A binder for this site on the pyridoxamine 5'-phosphate oxidase family protein from Nocardia had to cover β-strands rich in isoleucine, leucine and valine while also accommodating nearby charges. Burying nonpolar surface is generally favorable, but burying a charge without a partner is costly. No design here was made or assayed; all structures and binding effects are computed predictions.

Target sequence: MGKRVVGTGSESSGDPRALSLVAALELLGYASAGRLIYIRHALPTLHPAGHLLEGGDLIVFLAATASLGPQRQVVSYQADPLDPATGLRWCVLVTGISNEITDPAEQRHYRTVMPLVAGARPRLLRIHPELAERIADLDGVNER

Starting binder, a 76-residue minibinder: SDEKTAKALKDELREIMKNPTEEKVKDFKKVLKKAADGTKDKQLKKNLLSVIKHLTPENVEIYYIYLLILYVQYRN

A model of the two together, with the target as the first chain:
């Protein structure tokens, strides 16, 4: 007769920044733009970017003039999706290895799906997320 | 990369972000030093040593995303 309802015991709930990769990508699906963060000349550099989801990966669109090098490298991507289920805005960050998309068929596909402003030929990155964070306590906006 | 050091980097980075005390930042710098000593990536080593020099309890938040990138670099 002693009934234990839910006893998950606070295993992973103690870290307000923890976010599963699946949950992070789902949230990023509610936004279409964000910012890419990368290291250039030993300094963090931030660049506006657009994105879309491809399975467990993130496809990122950058201006051709972005200073990011073409080599495989670790980057972060940050966006502020509005979660329609809760009405709350999240600051979501994913970090992982990026590779430039150089295959012409893939380039044509993504350029068709993610239209960019005339006069720009975007660089296309595939990010393989390894780590996700939410930075909700940055703003206090989601408290109340 | 050393798996023990990598785990410590991630865990302690998240910890100092939650509660950036002088003591916790000091402990985190010891882990950064182990990572810097253990990597053959010259640029990563240089960046880790630079963070050790400049990180304070007051600027942890500014460094956070940069440190996440360095952590993933250390693992790969």

The binder began with its fourth helix lying against the target's strands and its first helix adding a few contacts. Each candidate carried one or two swaps in the binder and was compared with the current lead, initially the starting design.

The first candidate, Y64Q/R75Y, was predicted to bind far worse. Tyr64 had rested against the target's Arg17 and Glu133, hydrogen-bonding to the latter, whereas glutamine made no lasting contact. Tyr75 only grazed target Glu130, arginine's former salt-bridge partner, and the binder shifted. Either swap could have been responsible.

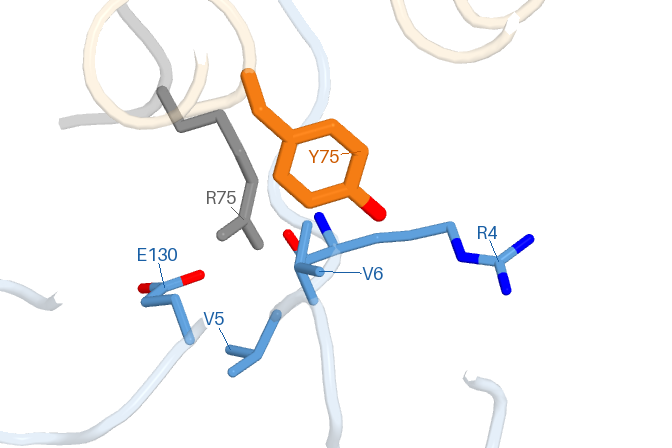
R75Y near target Glu130, with the old side chain in gray, the new one in orange and target residues in blue. In every panel, a dashed line is a polar contact in that particular model; the text follows the consensus of the predictions, so the two can differ.

With Y66F, predicted binding was about the same. Both rings lay against target Ile39, suggesting that the hydroxyl contributed little in this design.

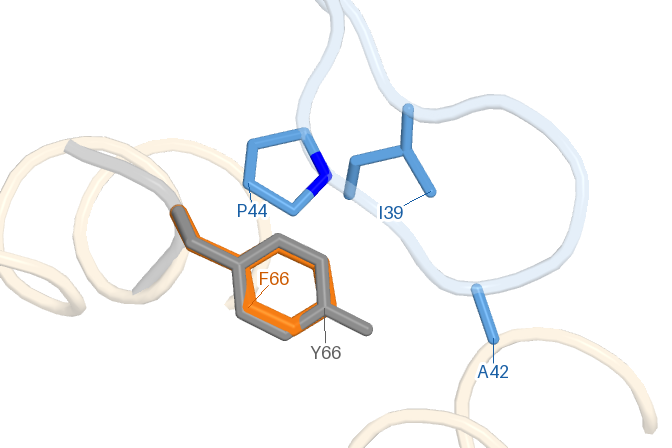
Y66F beside target Ile39, Ala42 and Pro44.

I65L was predicted to bind much worse. Leucine touched the same target residues as isoleucine, Ile37 and Leu93, so the contacts do not explain the drop. The two isomers branch at different carbons, and that difference in shape may have mattered.

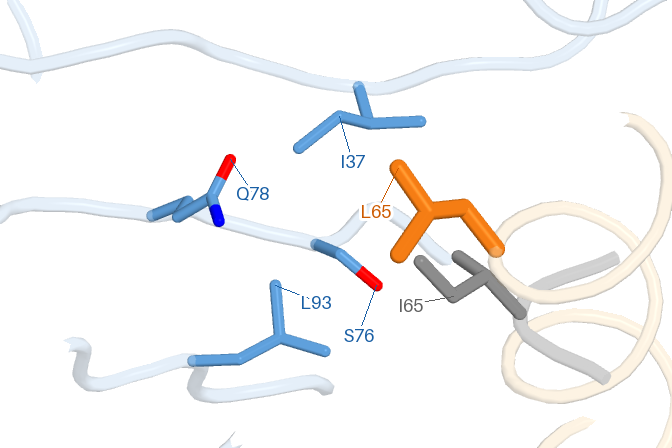
I65L with target Ile37, Ser76, Gln78 and Leu93.

N47Y/E61K was predicted to bind better and became the current lead. In the third helix, Asn47 had only brushed target Ile39 and Ala42, while the broader tyrosine settled against both. Position 61 had no stable contact before or after. Elsewhere, binder Arg14 gained a salt bridge to target Asp15 and binder Tyr66 a hydrogen bond to the backbone of target Ala42, although binder Gln73 left target Val74. The added nonpolar packing was a plausible cause, but neither swap was tried alone.

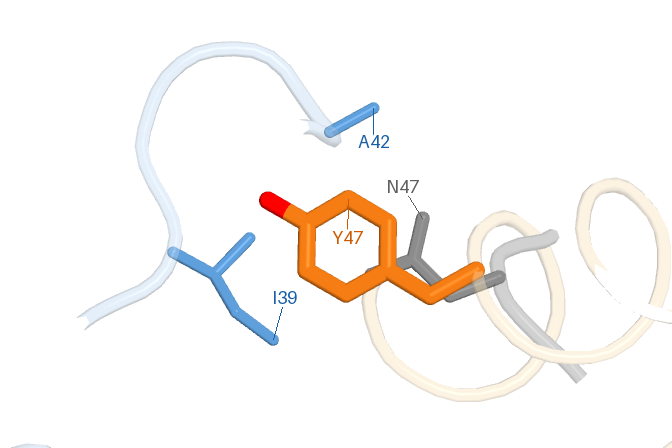
N47Y next to target Ile39 and Ala42.

D11E left predicted binding essentially unchanged. Neither acid at this first-helix position held a contact with the target, and the return of binder Gln73 to target Val74 brought no evident benefit.

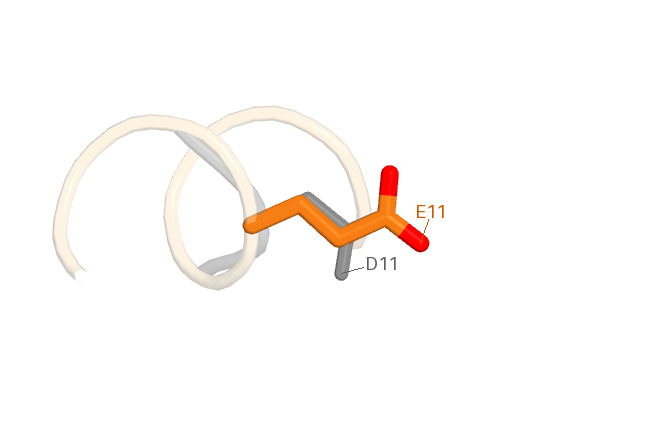
D11E, with no target residue near enough to be drawn.

For Y64K/V72D, the prediction was far worse binding, with no reliable placement of the binder. Tyr64 had hydrogen-bonded to target Glu133, and Val72 had nestled among target Val74, Thr95, Glu130 and Leu131. Aspartate probably suited such nonpolar and acidic neighbors poorly, though its effect could not be separated from the loss of tyrosine.

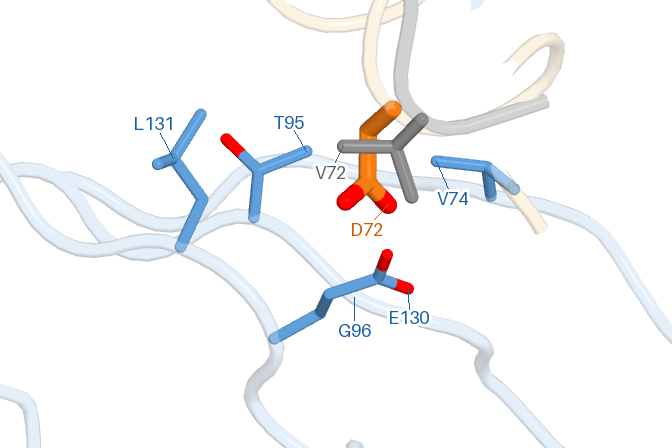
V72D, overlaid on the earlier design's pose, among target Val74, Thr95, Glu130 and Leu131.

The I65M candidate was predicted to bind worse. Methionine kept isoleucine's contacts with target Ile37 and Leu93 and also reached target Gln78. However, the binder moved, gaining some contacts while its Arg14 lost target Asp15 and its Asn76 lost target Ile97. Together with the leucine result, this suggested a preference for isoleucine's β-branched shape over mere hydrophobicity.

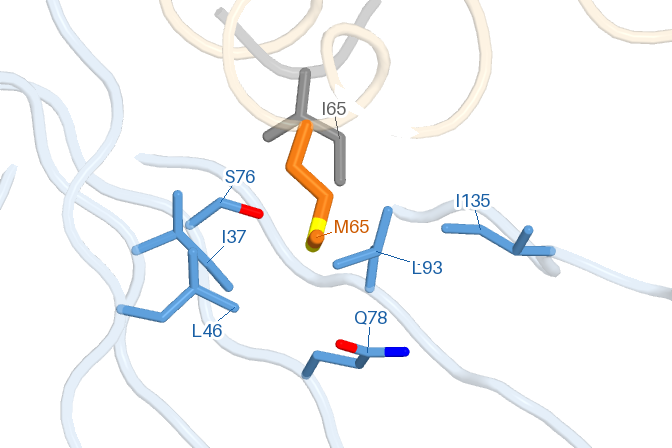
I65M with target Ile37, Gln78 and Leu93.

Y66R/L68I was predicted to bind far worse and yielded no dependable pose. In the current lead, Tyr66 lay against target Ile39, Ala42, Leu43 and Pro44 and made its backbone hydrogen bond, while Leu68 only skimmed target Leu93, Thr95, Leu131 and Glu133. Replacing the well-packed ring with a charge looked the larger disturbance, but this pair alone could not establish that.

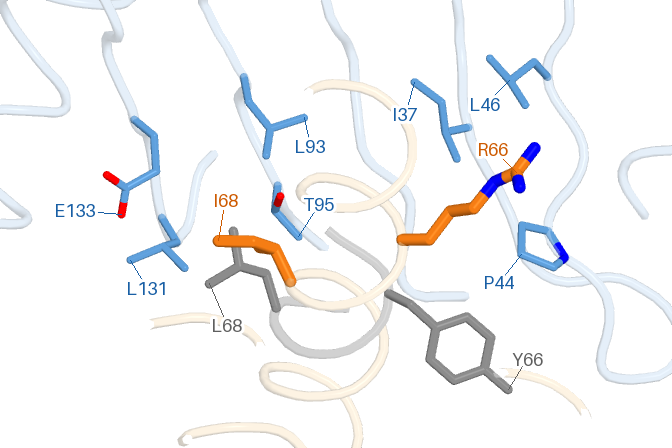
Y66R/L68I with target Ile37, Pro44, Leu93 and Leu131.

Much worse binding was predicted for R75A, and the complex could not be modelled with confidence. Alanine has neither the reach nor the charge to reproduce arginine's salt bridge with target Glu130. The earlier tyrosine there had also been uncharged, consistent with a preference for a long, positive side chain.

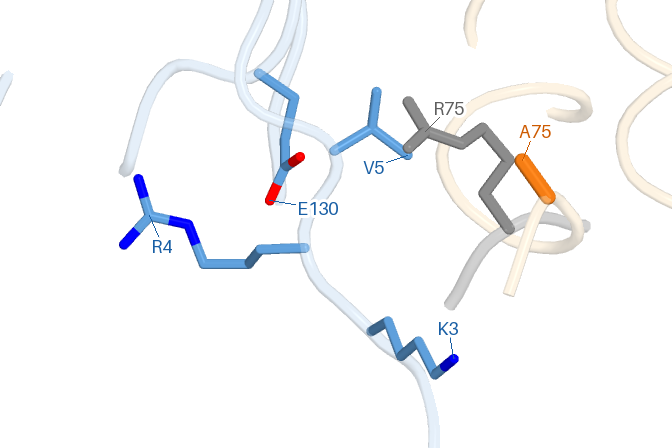
R75A near target Glu130.

Y66R on its own was predicted to bind far worse, again without a trustworthy pose. It was therefore damaging even without L68I, whose own effect remained unknown. A flexible, charged arginine was presumably a poor substitute for a ring against the nonpolar patch from target Ile39 to Pro44.

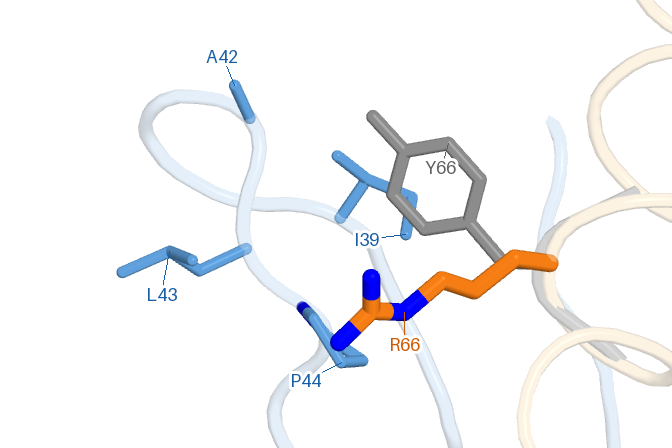
Y66R beside target Ile39, Ala42, Leu43 and Pro44.

I69Y, too, was predicted to bind much worse. Ile69 had sat in the middle of the interface against target Ile37, Ile39, Val74, Val75 and Ser76. With tyrosine, no convincing arrangement emerged, perhaps because the large, flat ring could not match a space that fitted isoleucine.

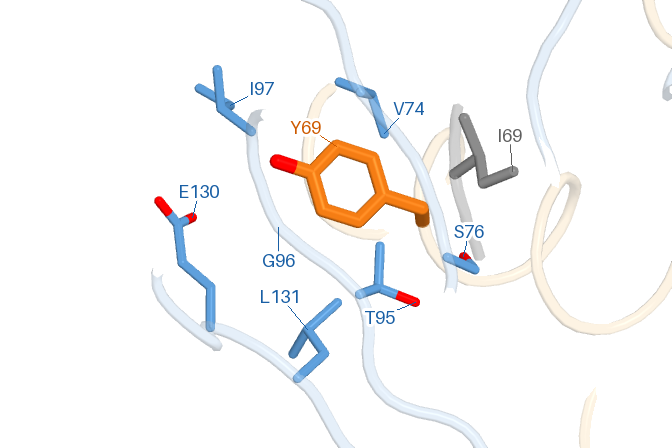
I69Y with target Val74, Ser76 and Thr95.

The Y66E candidate was predicted to bind far worse. Of tyrosine's four target neighbors, glutamate retained only Pro44, and the hydrogen bond to the target's Ala42 backbone disappeared. Charges of both signs had now fared badly here while phenylalanine had been tolerated, pointing to a need for the aromatic ring.

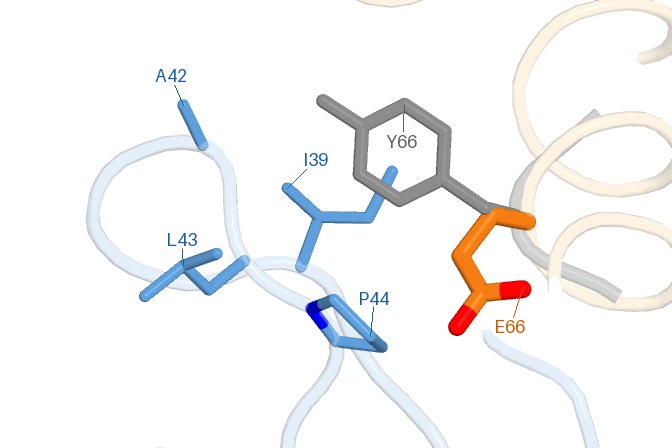
Y66E beside target Ile39, Ala42, Leu43 and Pro44.

Y63W was predicted to bind far better and took over as the current lead. Tyr63, in the fourth helix, had made no persistent contact, but tryptophan lay against target Leu43 and Pro44. The binder also repositioned, bringing its Lys46 and Ser50 onto target Ala42, with Ser50 hydrogen-bonding to the backbone. The larger indole probably reached nonpolar surface that tyrosine had left uncovered, and the new third-helix contacts may have added to the gain.

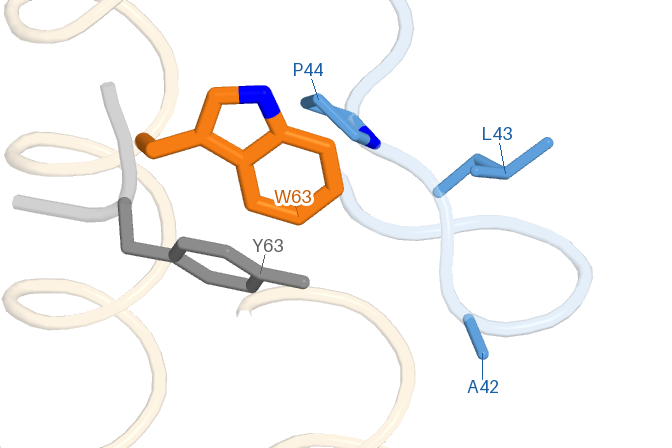
Y63W with target Ala42, Leu43 and Pro44.

For Y66F/I69A, predicted binding was far worse and the pose uncertain. Phenylalanine could not make Tyr66's hydrogen bond to target Ala42, and alanine was too small to cover Ile69's five target neighbors. A cavity at position 69 was a likely cause, but Y66F had been neutral only before that hydrogen bond appeared, so it could also have contributed.

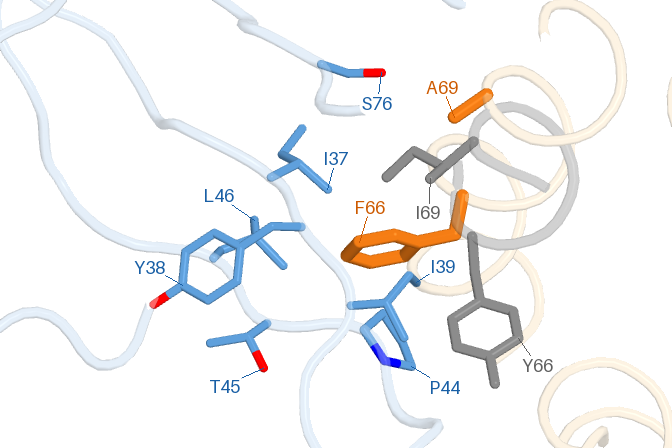
Y66F/I69A with target Ile37, Ile39, Pro44 and Ser76.

K7R/K18E was predicted to bind about as well as the current lead. In the first helix, position 7 remained without a lasting contact, while Glu18 replaced lysine's like-charge approach to target Arg17 with a salt bridge. Exposed ion pairs often gain little because water competes for both partners, which may have applied here.

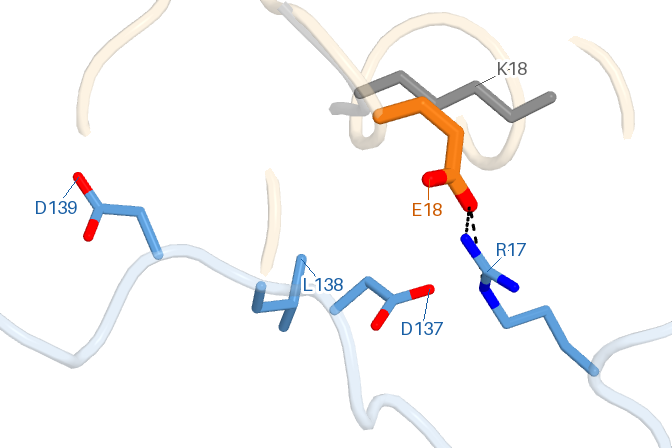
K18E near target Arg17.

K46D made little difference to predicted binding. Lysine had leaned on target Ala42, which the shorter aspartate hardly reached. Binder Arg14 also lost its salt bridge to target Asp15, and binder Lys61 its contact with target Ile135, suggesting that these interactions were dispensable.

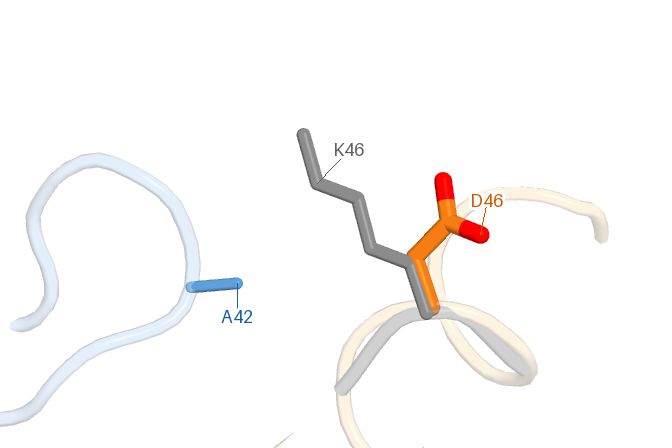
K46D next to target Ala42.

Predicted binding also held roughly steady with K46L/I62V. Leu46 had less contact than lysine with target Ala42, and Val62, one carbon smaller than isoleucine, kept target Pro44 but lost target Ile37. Binder Leu68 left target Leu93, and binder Arg75 lost its salt bridge to target Glu130. The contacts do not explain this tolerance, which cautions against attributing the R75A result to that bridge alone.

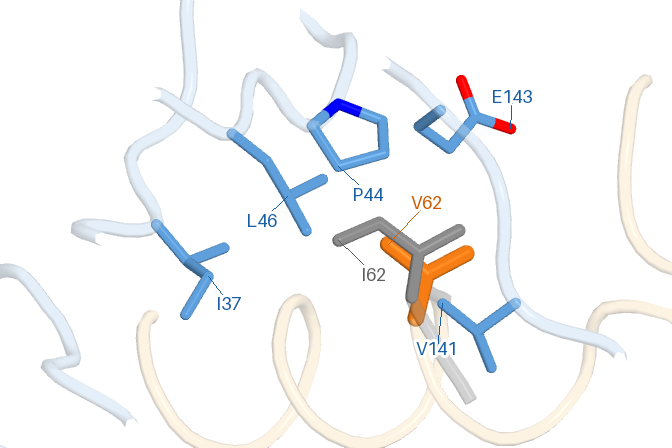
I62V with target Ile37, Pro44 and Leu46.

The best design overall carried N47Y/E61K/Y63W. It was predicted to bind far better than the starting design, with a confidently modelled interface.

Final binder: SDEKTAKALKDELREIMKNPTEEKVKDFKKVLKKAADGTKDKQLKKYLLSVIKHLTPENVKIWYIYLLILYVQYRN

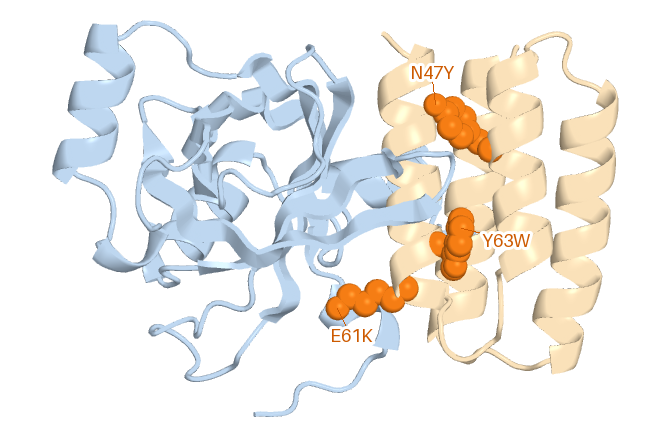
The final complex, with the target in pale blue, the binder in pale orange and the side chains that differ from the start as orange spheres.

The predictions favored a closely fitted nonpolar core on the binder's fourth helix, with isoleucine at 65 against target Ile37 and Leu93, and isoleucine at 69 against target Ile37, Ile39 and Val74. Beside it, they favored aromatic rings over the target's Ile39 to Pro44 stretch: tryptophan at binder position 63, tyrosine at 66 and, on the evidence of a paired swap, tyrosine at 47. Binder Arg75 was best kept near target Glu130. Binder Tyr64 at target Glu133 and binder Val72 at target Val74 and Leu131 also appeared worth retaining, although neither was changed alone.

Binder positions 7, 11, 18, 46 and 62 tolerated the swaps tried, without predicted gain. The changes to avoid were a charge at 66, a differently shaped side chain at 65 or 69, removal of arginine at 75 and, less certainly, an acid at 72.